# A nanobody against a plasmid stabilization protein

The target was a plasmid stabilization protein from Gammaproteobacteria: MRMIKTRFYIQQLQMILKYIALDNPYAALGFEKELQAKLNLVLTQPYLCRASRYMDDPSYRDLIHQGYTLIYKIHKDHLLLLDIFKWQVR

The starting binder was a 122-residue nanobody: DVQLVESGGGLVQPGGSLRLSCAASGFTSGINSMGWFRQAPGKEREFIGAIRIIWGIIWYAYSEKGRFTISRDNSKNTLYLQMNSLRPEDTAVYYCAAESRNYILDILEYYWGQGTLVTVSS

Structure prediction before any mutation:
């Protein structure tokens, strides 16, 4: 099974990593490394994460990582990474 | 100049309904989410719910039990909060908030409205 990342997801992750790095560059590296490890596990067990609370279709899943929500969709031959976000109130 | 302006607050009796509006202006692109928060006197600001605009998905705080409904009018760039079966404990200042993308600085930016007061009392 392959992982496909939307351009929107890639842009969102880059902005999140930049935000974290402004506070602590080592935390940004850890965030990315640990997220990739979780995504590798999801590739082997696509339904491990619960059904998305944001979409009504059970093929959409939420991966929670350090308070961020990653939404992905399960296809026959790939996982599609759609979005990653955290509602922040400052 | 980016602005969020809430309206529709006021005095309402228990069991009544009220519809809040949040008009967004000055956003040329890059609004990711809009949402509603409230702050009662002496309490911390509380999340109510939000919309993730690119996907059109709406979610609510786990504590929210279905009395409030969020909707958005894309043609008017306006977020709504429909509040039904209002109770005295819903008395608060209600705030609209937005998350947008700054493509030049490659960062996320957060905006708040001024708030609108809702008083639920006999």
């Amino acid at each position: 099974m392959r992982m496909i990342k939307t351009r929107f997801y890639i842009q969102q992750l880059q902005m999140i990593l930049k935000y974290i790095a402004l506070d602590n560059p080592y935390a940004a590296l850890g965030f990315e490394k640990e997220l990739q490890a979780k995504l590798n596990l999801v590739l082997t067990q696509p339904y491990l994460c619960r059904a998305s609370r944001y979409m009504d279709d059970p093929s959409y899943r939420d991966l929670i990582h350090q308070g961020y929500t990653l939404i992905y969709k399960i296809h026959k031959d790939h996982l599609l990474l759609l979005d990653i976000f955290k509602w922040q109130v400052r | 100049d980016v602005q969020l302006v809430e309206s529709g607050g006021g005095l309402v009796q228990p069991g009544g309904s009220l519809r809040l509006s949040c008009a967004a202006s000055g956003f040329t692109s890059g609004i990711n989410s809009m949402g509603w928060f409230r702050q009662a006197p002496g309490k911390e600001r509380e999340f109510i719910g939000a919309i993730r605009i690119i996907w059109g998905i709406i979610w609510y705080a786990y504590s929210e039990k279905g009395r409030f409904t969020i909707s958005r009018d894309n043609s008017k760039n306006t977020l709504y909060l429909q509040m039904n079966s209002l109770r005295p404990e819903d008395t608060a200042v209600y705030y609209c908030a937005a998350e947008s993308r700054n493509y030049i600085l490659d960062i996320l930016e957060y905006y708040w409205g001024q708030g609108t007061l809702v008083t639920v009392s006999s």

The site took in a target helix running through F8, M15 and K18, a loop from R53 to M55, and a strand bearing L82, D83 and F85 that led into the tail around W87. The nanobody's CDR2 lay against the loop and strand, CDR1 and CDR3 reached both helix and tail, and framework residues F37 and F47 met the target's W87. Numbering is sequential along each chain, with no antibody scheme applied.

All structures and outcomes here were computed rather than measured, by comparing predicted interfaces. Each step made several swaps in the baseline, the best design up to that point.

## CDR2 and the target's strand and tail

In step 1, the predicted outcome of S33->I/W55->K/L108->I/Y110->K was a large loss of binding. The binder's W55 had rested against the target's M55, L82 and D83, hydrogen-bonding to D83, while Y110 lay along the tail. Lysines removed both aromatic surfaces, a plausible cost, but the variant could not be placed reliably enough to see what they did instead.

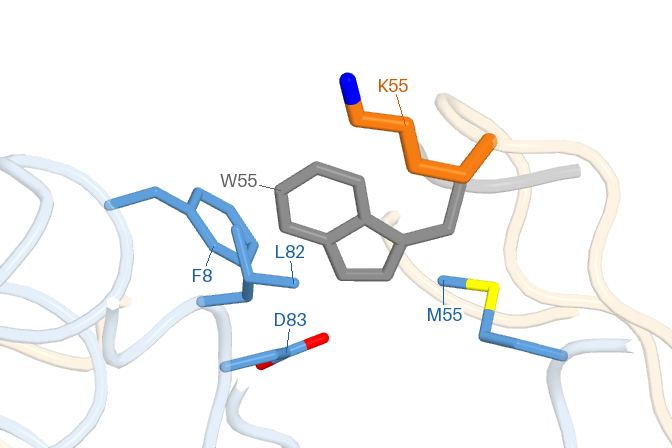
W55->K overlaid on the earlier pose, with the old side chain gray, the new one orange, and target residues F8, M55, L82 and D83 blue. Only one of the repeated predictions is pictured each time, with dashes for its possible hydrogen bonds; the text counts only contacts that most of the models share.

In step 2, the W59->Y/E99->R variant performed far worse than the baseline in the prediction. The binder's W59 had spanned the target's Y54, F85 and W87, and E99 had grazed its K86 and W87. No dependable pose emerged, though a smaller ring may have bridged those aromatics poorly, and arginine would have brought positive charge near K86.

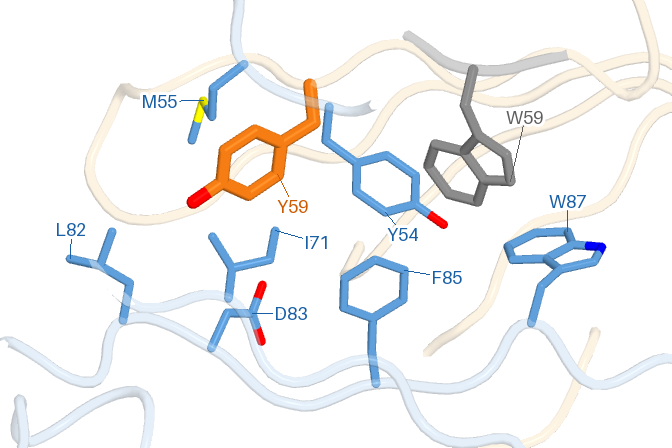
W59->Y overlaid on the earlier pose, among target residues including Y54, F85 and W87.

Introduced in step 3, G35->E/R52->I was a severe setback for predicted binding. Isoleucine could not replace the salt bridge from the binder's R52 to the target's D83, and glutamate added bulk and charge beside the target's W87. Either might explain why the binding geometry became uncertain.

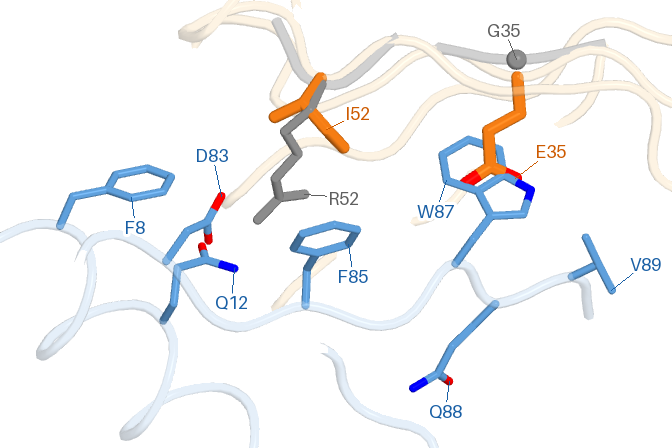
R52->I and G35->E overlaid on the earlier pose, near target residues D83, F85 and W87.

The step 4 mutant, R52->Y/I54->V/W55->H/L108->V, was expected to bind far less avidly than the baseline. It also gave up the salt-bridging arginine, and it shrank three side chains that had covered the target's F8, M55, L82 and M15. Without a trustworthy pose, I could not apportion the damage.

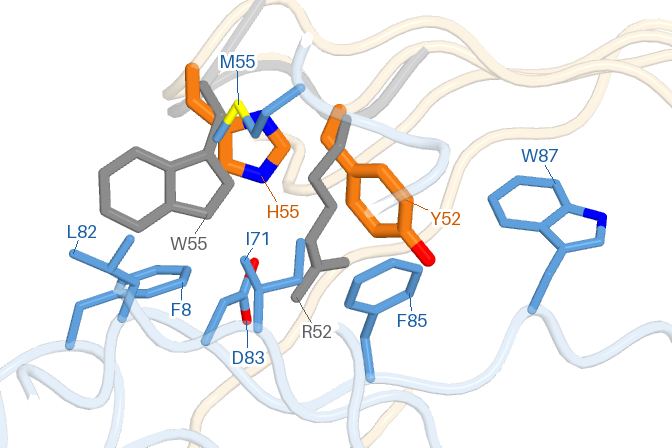
W55->H and R52->Y overlaid on the earlier pose, near target residues M55, L82, D83 and F85.

## The helix and the surroundings of the target's W87

In step 5, N32->L/I54->P/D106->N/Y110->F produced no real change in predicted binding. Binder position 32 traded a hydrogen bond to the target's Q12 for packing against F8, which P54 now only brushed. F110 met the target's V89 in place of Q88 and R90, N106 stayed peripheral, and the binder's Y62 let go of the target's R53. Gains and losses may have cancelled, and the starting design remained the baseline.

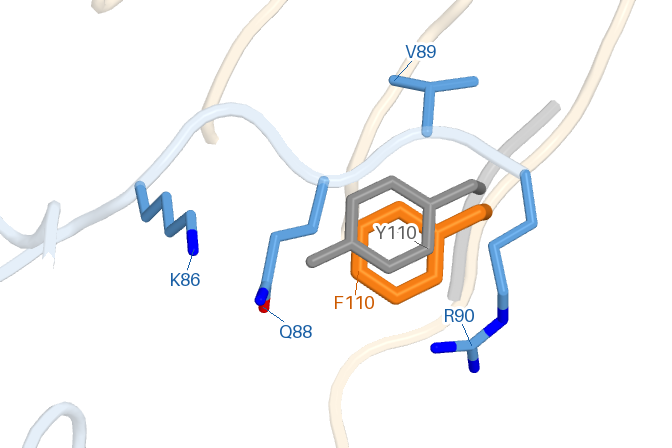
Y110->F beside target residues K86, Q88, V89 and R90.

In step 6, the I107->L/Y110->F variant was predicted to perform better than the baseline, and both swaps were carried forward. Where I107 had leaned on the target's K18 alone, leucine also reached Y19 and L22, while F110 settled against the target's W87. Leucine branches farther from the backbone, which may have suited this hydrophobic patch of helix, although its effect was not isolated.

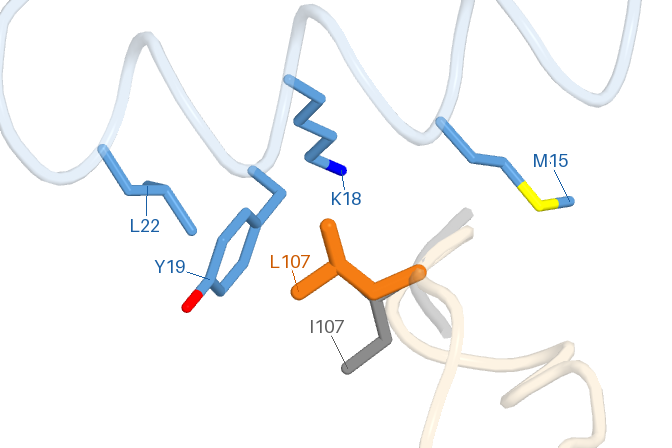
I107->L beside target residues M15, K18, Y19 and L22.

Introduced in step 7, G35->E/L107->F was a setback for computed binding. Phenylalanine lost the leucine's hold on the target's K18, Y19 and L22 and merely skimmed M15, while E35 pressed a charged side chain against the target's W87. A new salt bridge from the binder's D106 to the target's K18 apparently did not compensate.

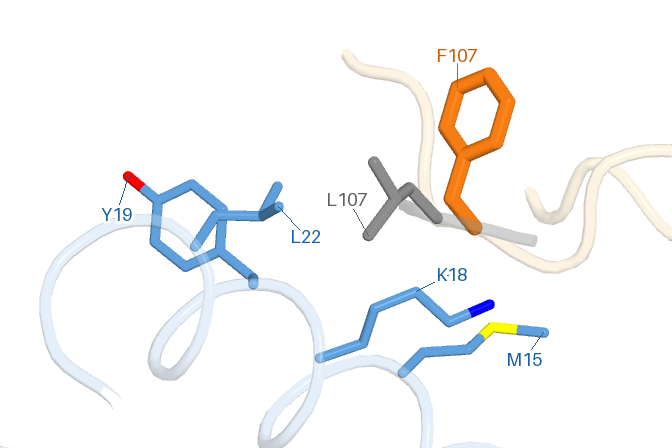
L107->F beside target residues M15, K18, Y19 and L22.

The step 8 mutant, A50->W/L105->E, was predicted to bind much less avidly than the baseline. The binder's small A50 already touched the target's W87, so there was probably no room for tryptophan. L105 had bonded to the target's K18 through its backbone, which glutamate could in principle have done too. Crowding seemed the likelier cause, but there was no reliable pose to confirm it.

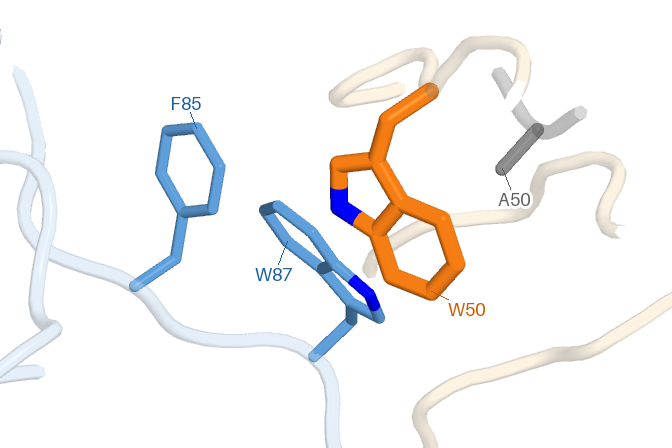
A50->W beside target residues F85 and W87.

## Between the target's helix and strand

In step 9, the modelled outcome of W55->Y/D106->N was a gain in binding, and this became the baseline. Tyrosine kept the packing against the target's M55, L82 and D83, added F8, and hydrogen-bonded to the backbone of L82 instead of to D83. The binder's N32 also picked up F8. Since N106 still only grazed the helix, the contacts pointed toward the tyrosine, though removing a charge at 106 may have contributed.

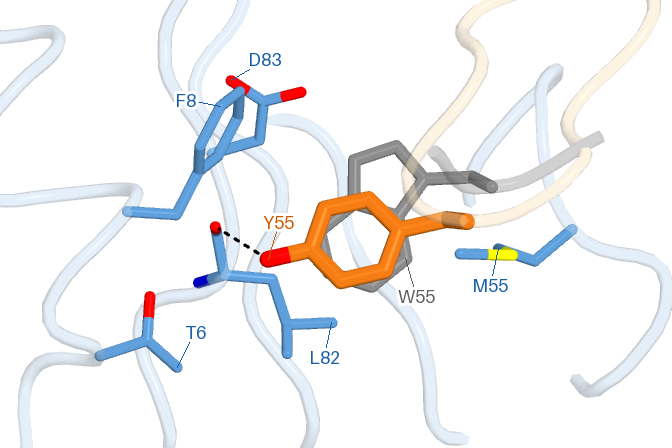
W55->Y among target residues T6, F8, M55, L82 and D83.

In step 10, the S33->I/Y55->W variant fared far worse than the baseline in the prediction. Tryptophan returned to bonding with the target's D83 and gave up F8, M55 and the L82 backbone. I33 touched the target's W87 as serine had, but the binder's W59 lost its contact with that ring. Earlier baselines had tolerated W55, so I suspected additional crowding from the isoleucine.

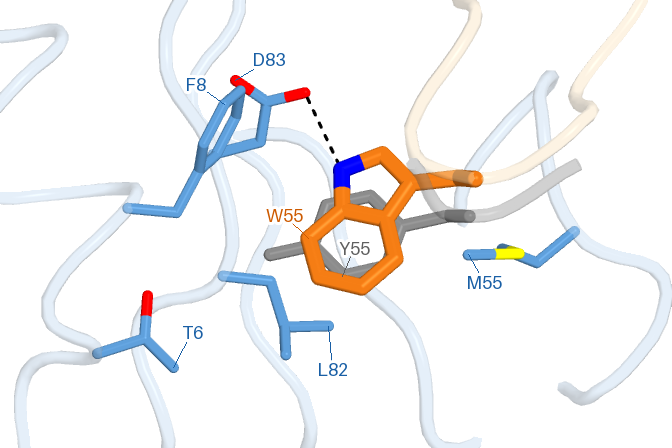
Y55->W among target residues T6, F8, M55, L82 and D83.

Introduced in step 11, N32->L/I57->L/E99->Q/L108->P was an improvement for predicted binding, and all four swaps were kept. L32 exchanged a hydrogen bond for packing across the target's F8, Q12 and M15, and P108 reached the target's Y19 as well as M15. Q99 hydrogen-bonded to the target backbone at K86 and Q88, where glutamate had hardly engaged, perhaps because an amide can donate hydrogen bonds as well as accept them. L57 kept the same target partners, Y54 and M55. No single swap could be given the credit.

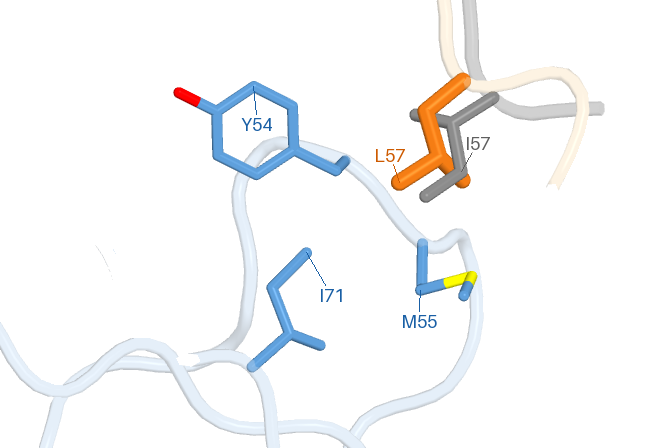
I57->L beside target residues Y54, M55 and I71.

## Across the three CDRs

The step 12 mutant, S33->T/I54->W/N106->H/L107->F, was expected to bind far less avidly than the baseline. H106 spread over the target's M15, K18, Y19 and L22, but F107 retained only Y19. T33 and W54 kept their partners, while the binder's L32, Y55 and A97 lost packing against the target's Q12, D83 and V89, respectively. New hydrogen bonds formed to the target's T6 and Q12, so the contacts did not readily explain so large a drop.

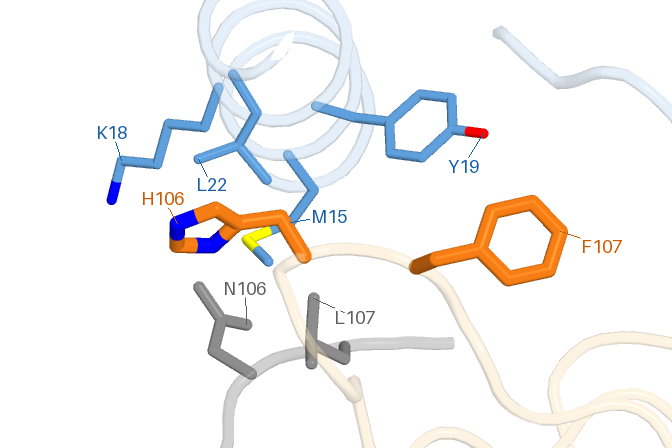
N106->H and L107->F by target residues M15, K18, Y19 and L22, with the old binder overlaid on the new pose.

In step 13, L32->M/A50->M/R52->F/L57->V brought a large loss of predicted binding. Phenylalanine could not pair with the target's D83 as arginine had, and M50 added bulk next to the target's W87. The other swaps altered leucines lying against the helix and loop. The complex was too uncertain to distinguish among these causes.

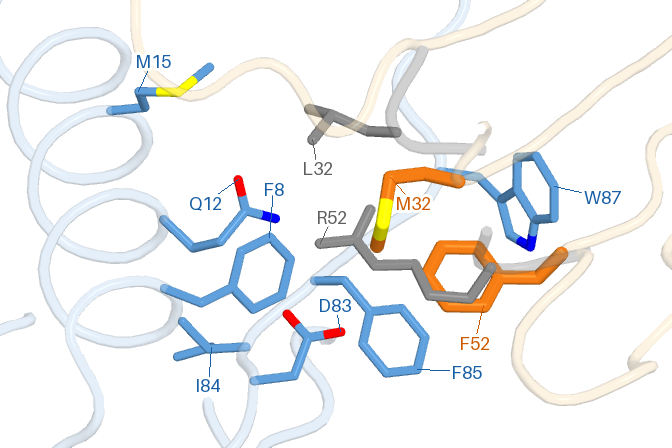
R52->F and L32->M near target residues F8, Q12, M15, D83 and F85.

In step 14, the Y55->W/F110->H variant was computed to perform worse than the baseline. Tryptophan again lost the target's F8 and the bond to the L82 backbone. H110 bonded to the backbone of the target's Q88, but the binder's Q99 lost its own bond there, and the phenylalanine's packing on the target's V89 and R90 disappeared. The histidine seemed to have sacrificed coverage of the tail just to relocate a hydrogen bond.

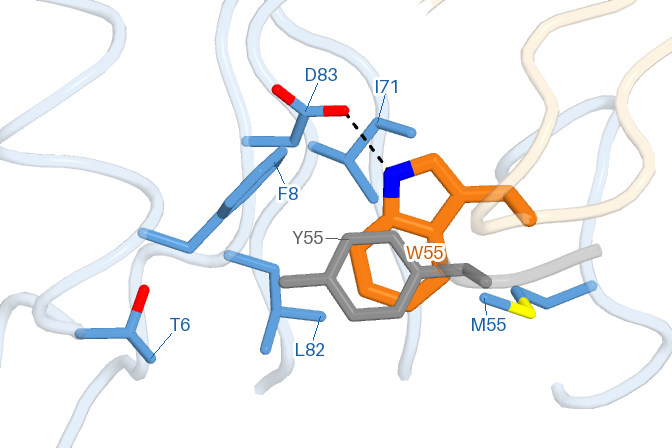
Y55->W with target residues including F8, M55, L82 and D83.

Introduced in step 15, I54->L/L57->I was a setback for modelled binding. Both residues kept their target partners, F8 for position 54 and Y54 and M55 for position 57. Elsewhere, the binder's L32, W59 and A97 slipped off the target's Q12, R53 and V89, though the binder's F37 gained V89. Altered branching may have shifted how the nanobody sat, but the local contacts gave no explanation.

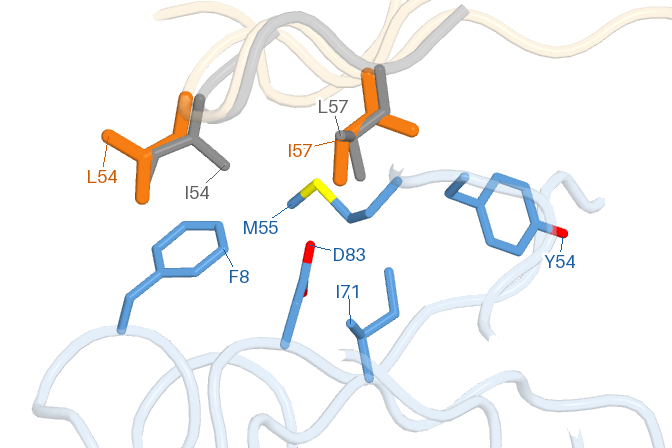
L57->I and I54->L near target residues F8, Y54 and M55.

The step 16 mutant, G35->I/L107->V, was predicted to bind far less avidly than the baseline. The shorter valine no longer reached the target's L22. I35 pressed on the target's W87 while the binder's F37 lost contact with it, suggesting that the added side chain disturbed the pocket around that ring.

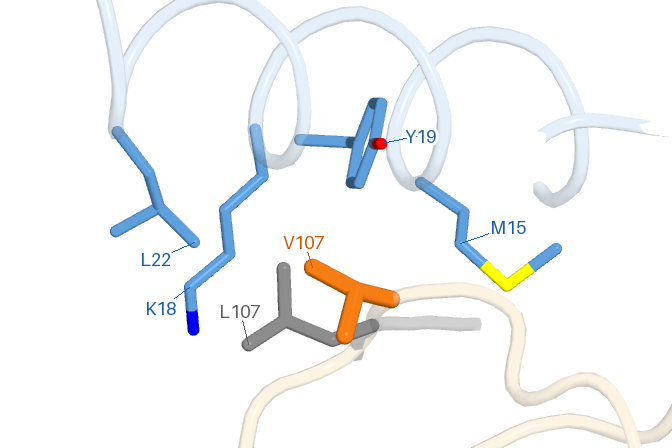
L107->V beside target residues M15, K18, Y19 and L22.

## The whole interface

The best design was the one from step 11, carrying N32->L/W55->Y/I57->L/E99->Q/D106->N/I107->L/L108->P/Y110->F. It was predicted to bind far better than the start, with moderate confidence in the modelled interface.

Its sequence was: DVQLVESGGGLVQPGGSLRLSCAASGFTSGILSMGWFRQAPGKEREFIGAIRIIYGLIWYAYSEKGRFTISRDNSKNTLYLQMNSLRPEDTAVYYCAAQSRNYILNLPEFYWGQGTLVTVSS

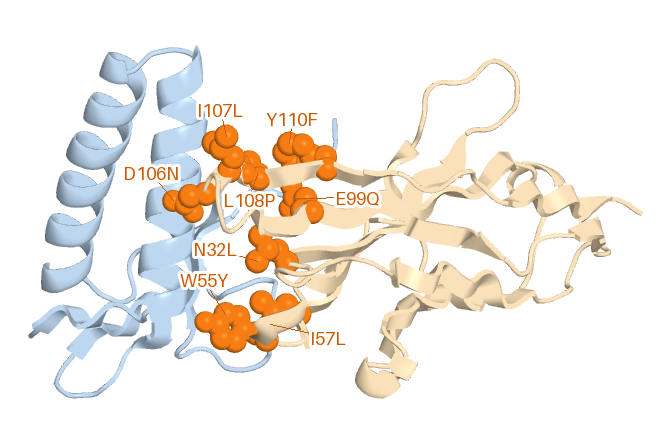
The final complex, with the target pale blue, the binder pale orange, and side chains that differ from the start as orange spheres.

The predictions favored a binder that left room for the target's W87, with small residues at S33, G35 and A50 and aromatic walls from F37, F47 and W59. Along the strand, they favored R52 to pair with the target's D83, and tyrosine at 55 to reach the target's F8 and L82 backbone. The binder's L57 and W59 covered the loop around the target's Y54.

On the helix, the preferred binder side chains were nonpolar and of moderate size: L32, I54, L107 and P108. The tail was best served by glutamine at 99 for backbone hydrogen bonds and phenylalanine at 110 for packing.

Because swaps always came in groups, these preferences remain inferences. Still, every variant that enlarged position 33, 35 or 50, replaced R52, or exchanged L107 for phenylalanine or valine lost predicted binding, as did both that returned Y55 to tryptophan. Those were the changes the predictions most consistently argued against.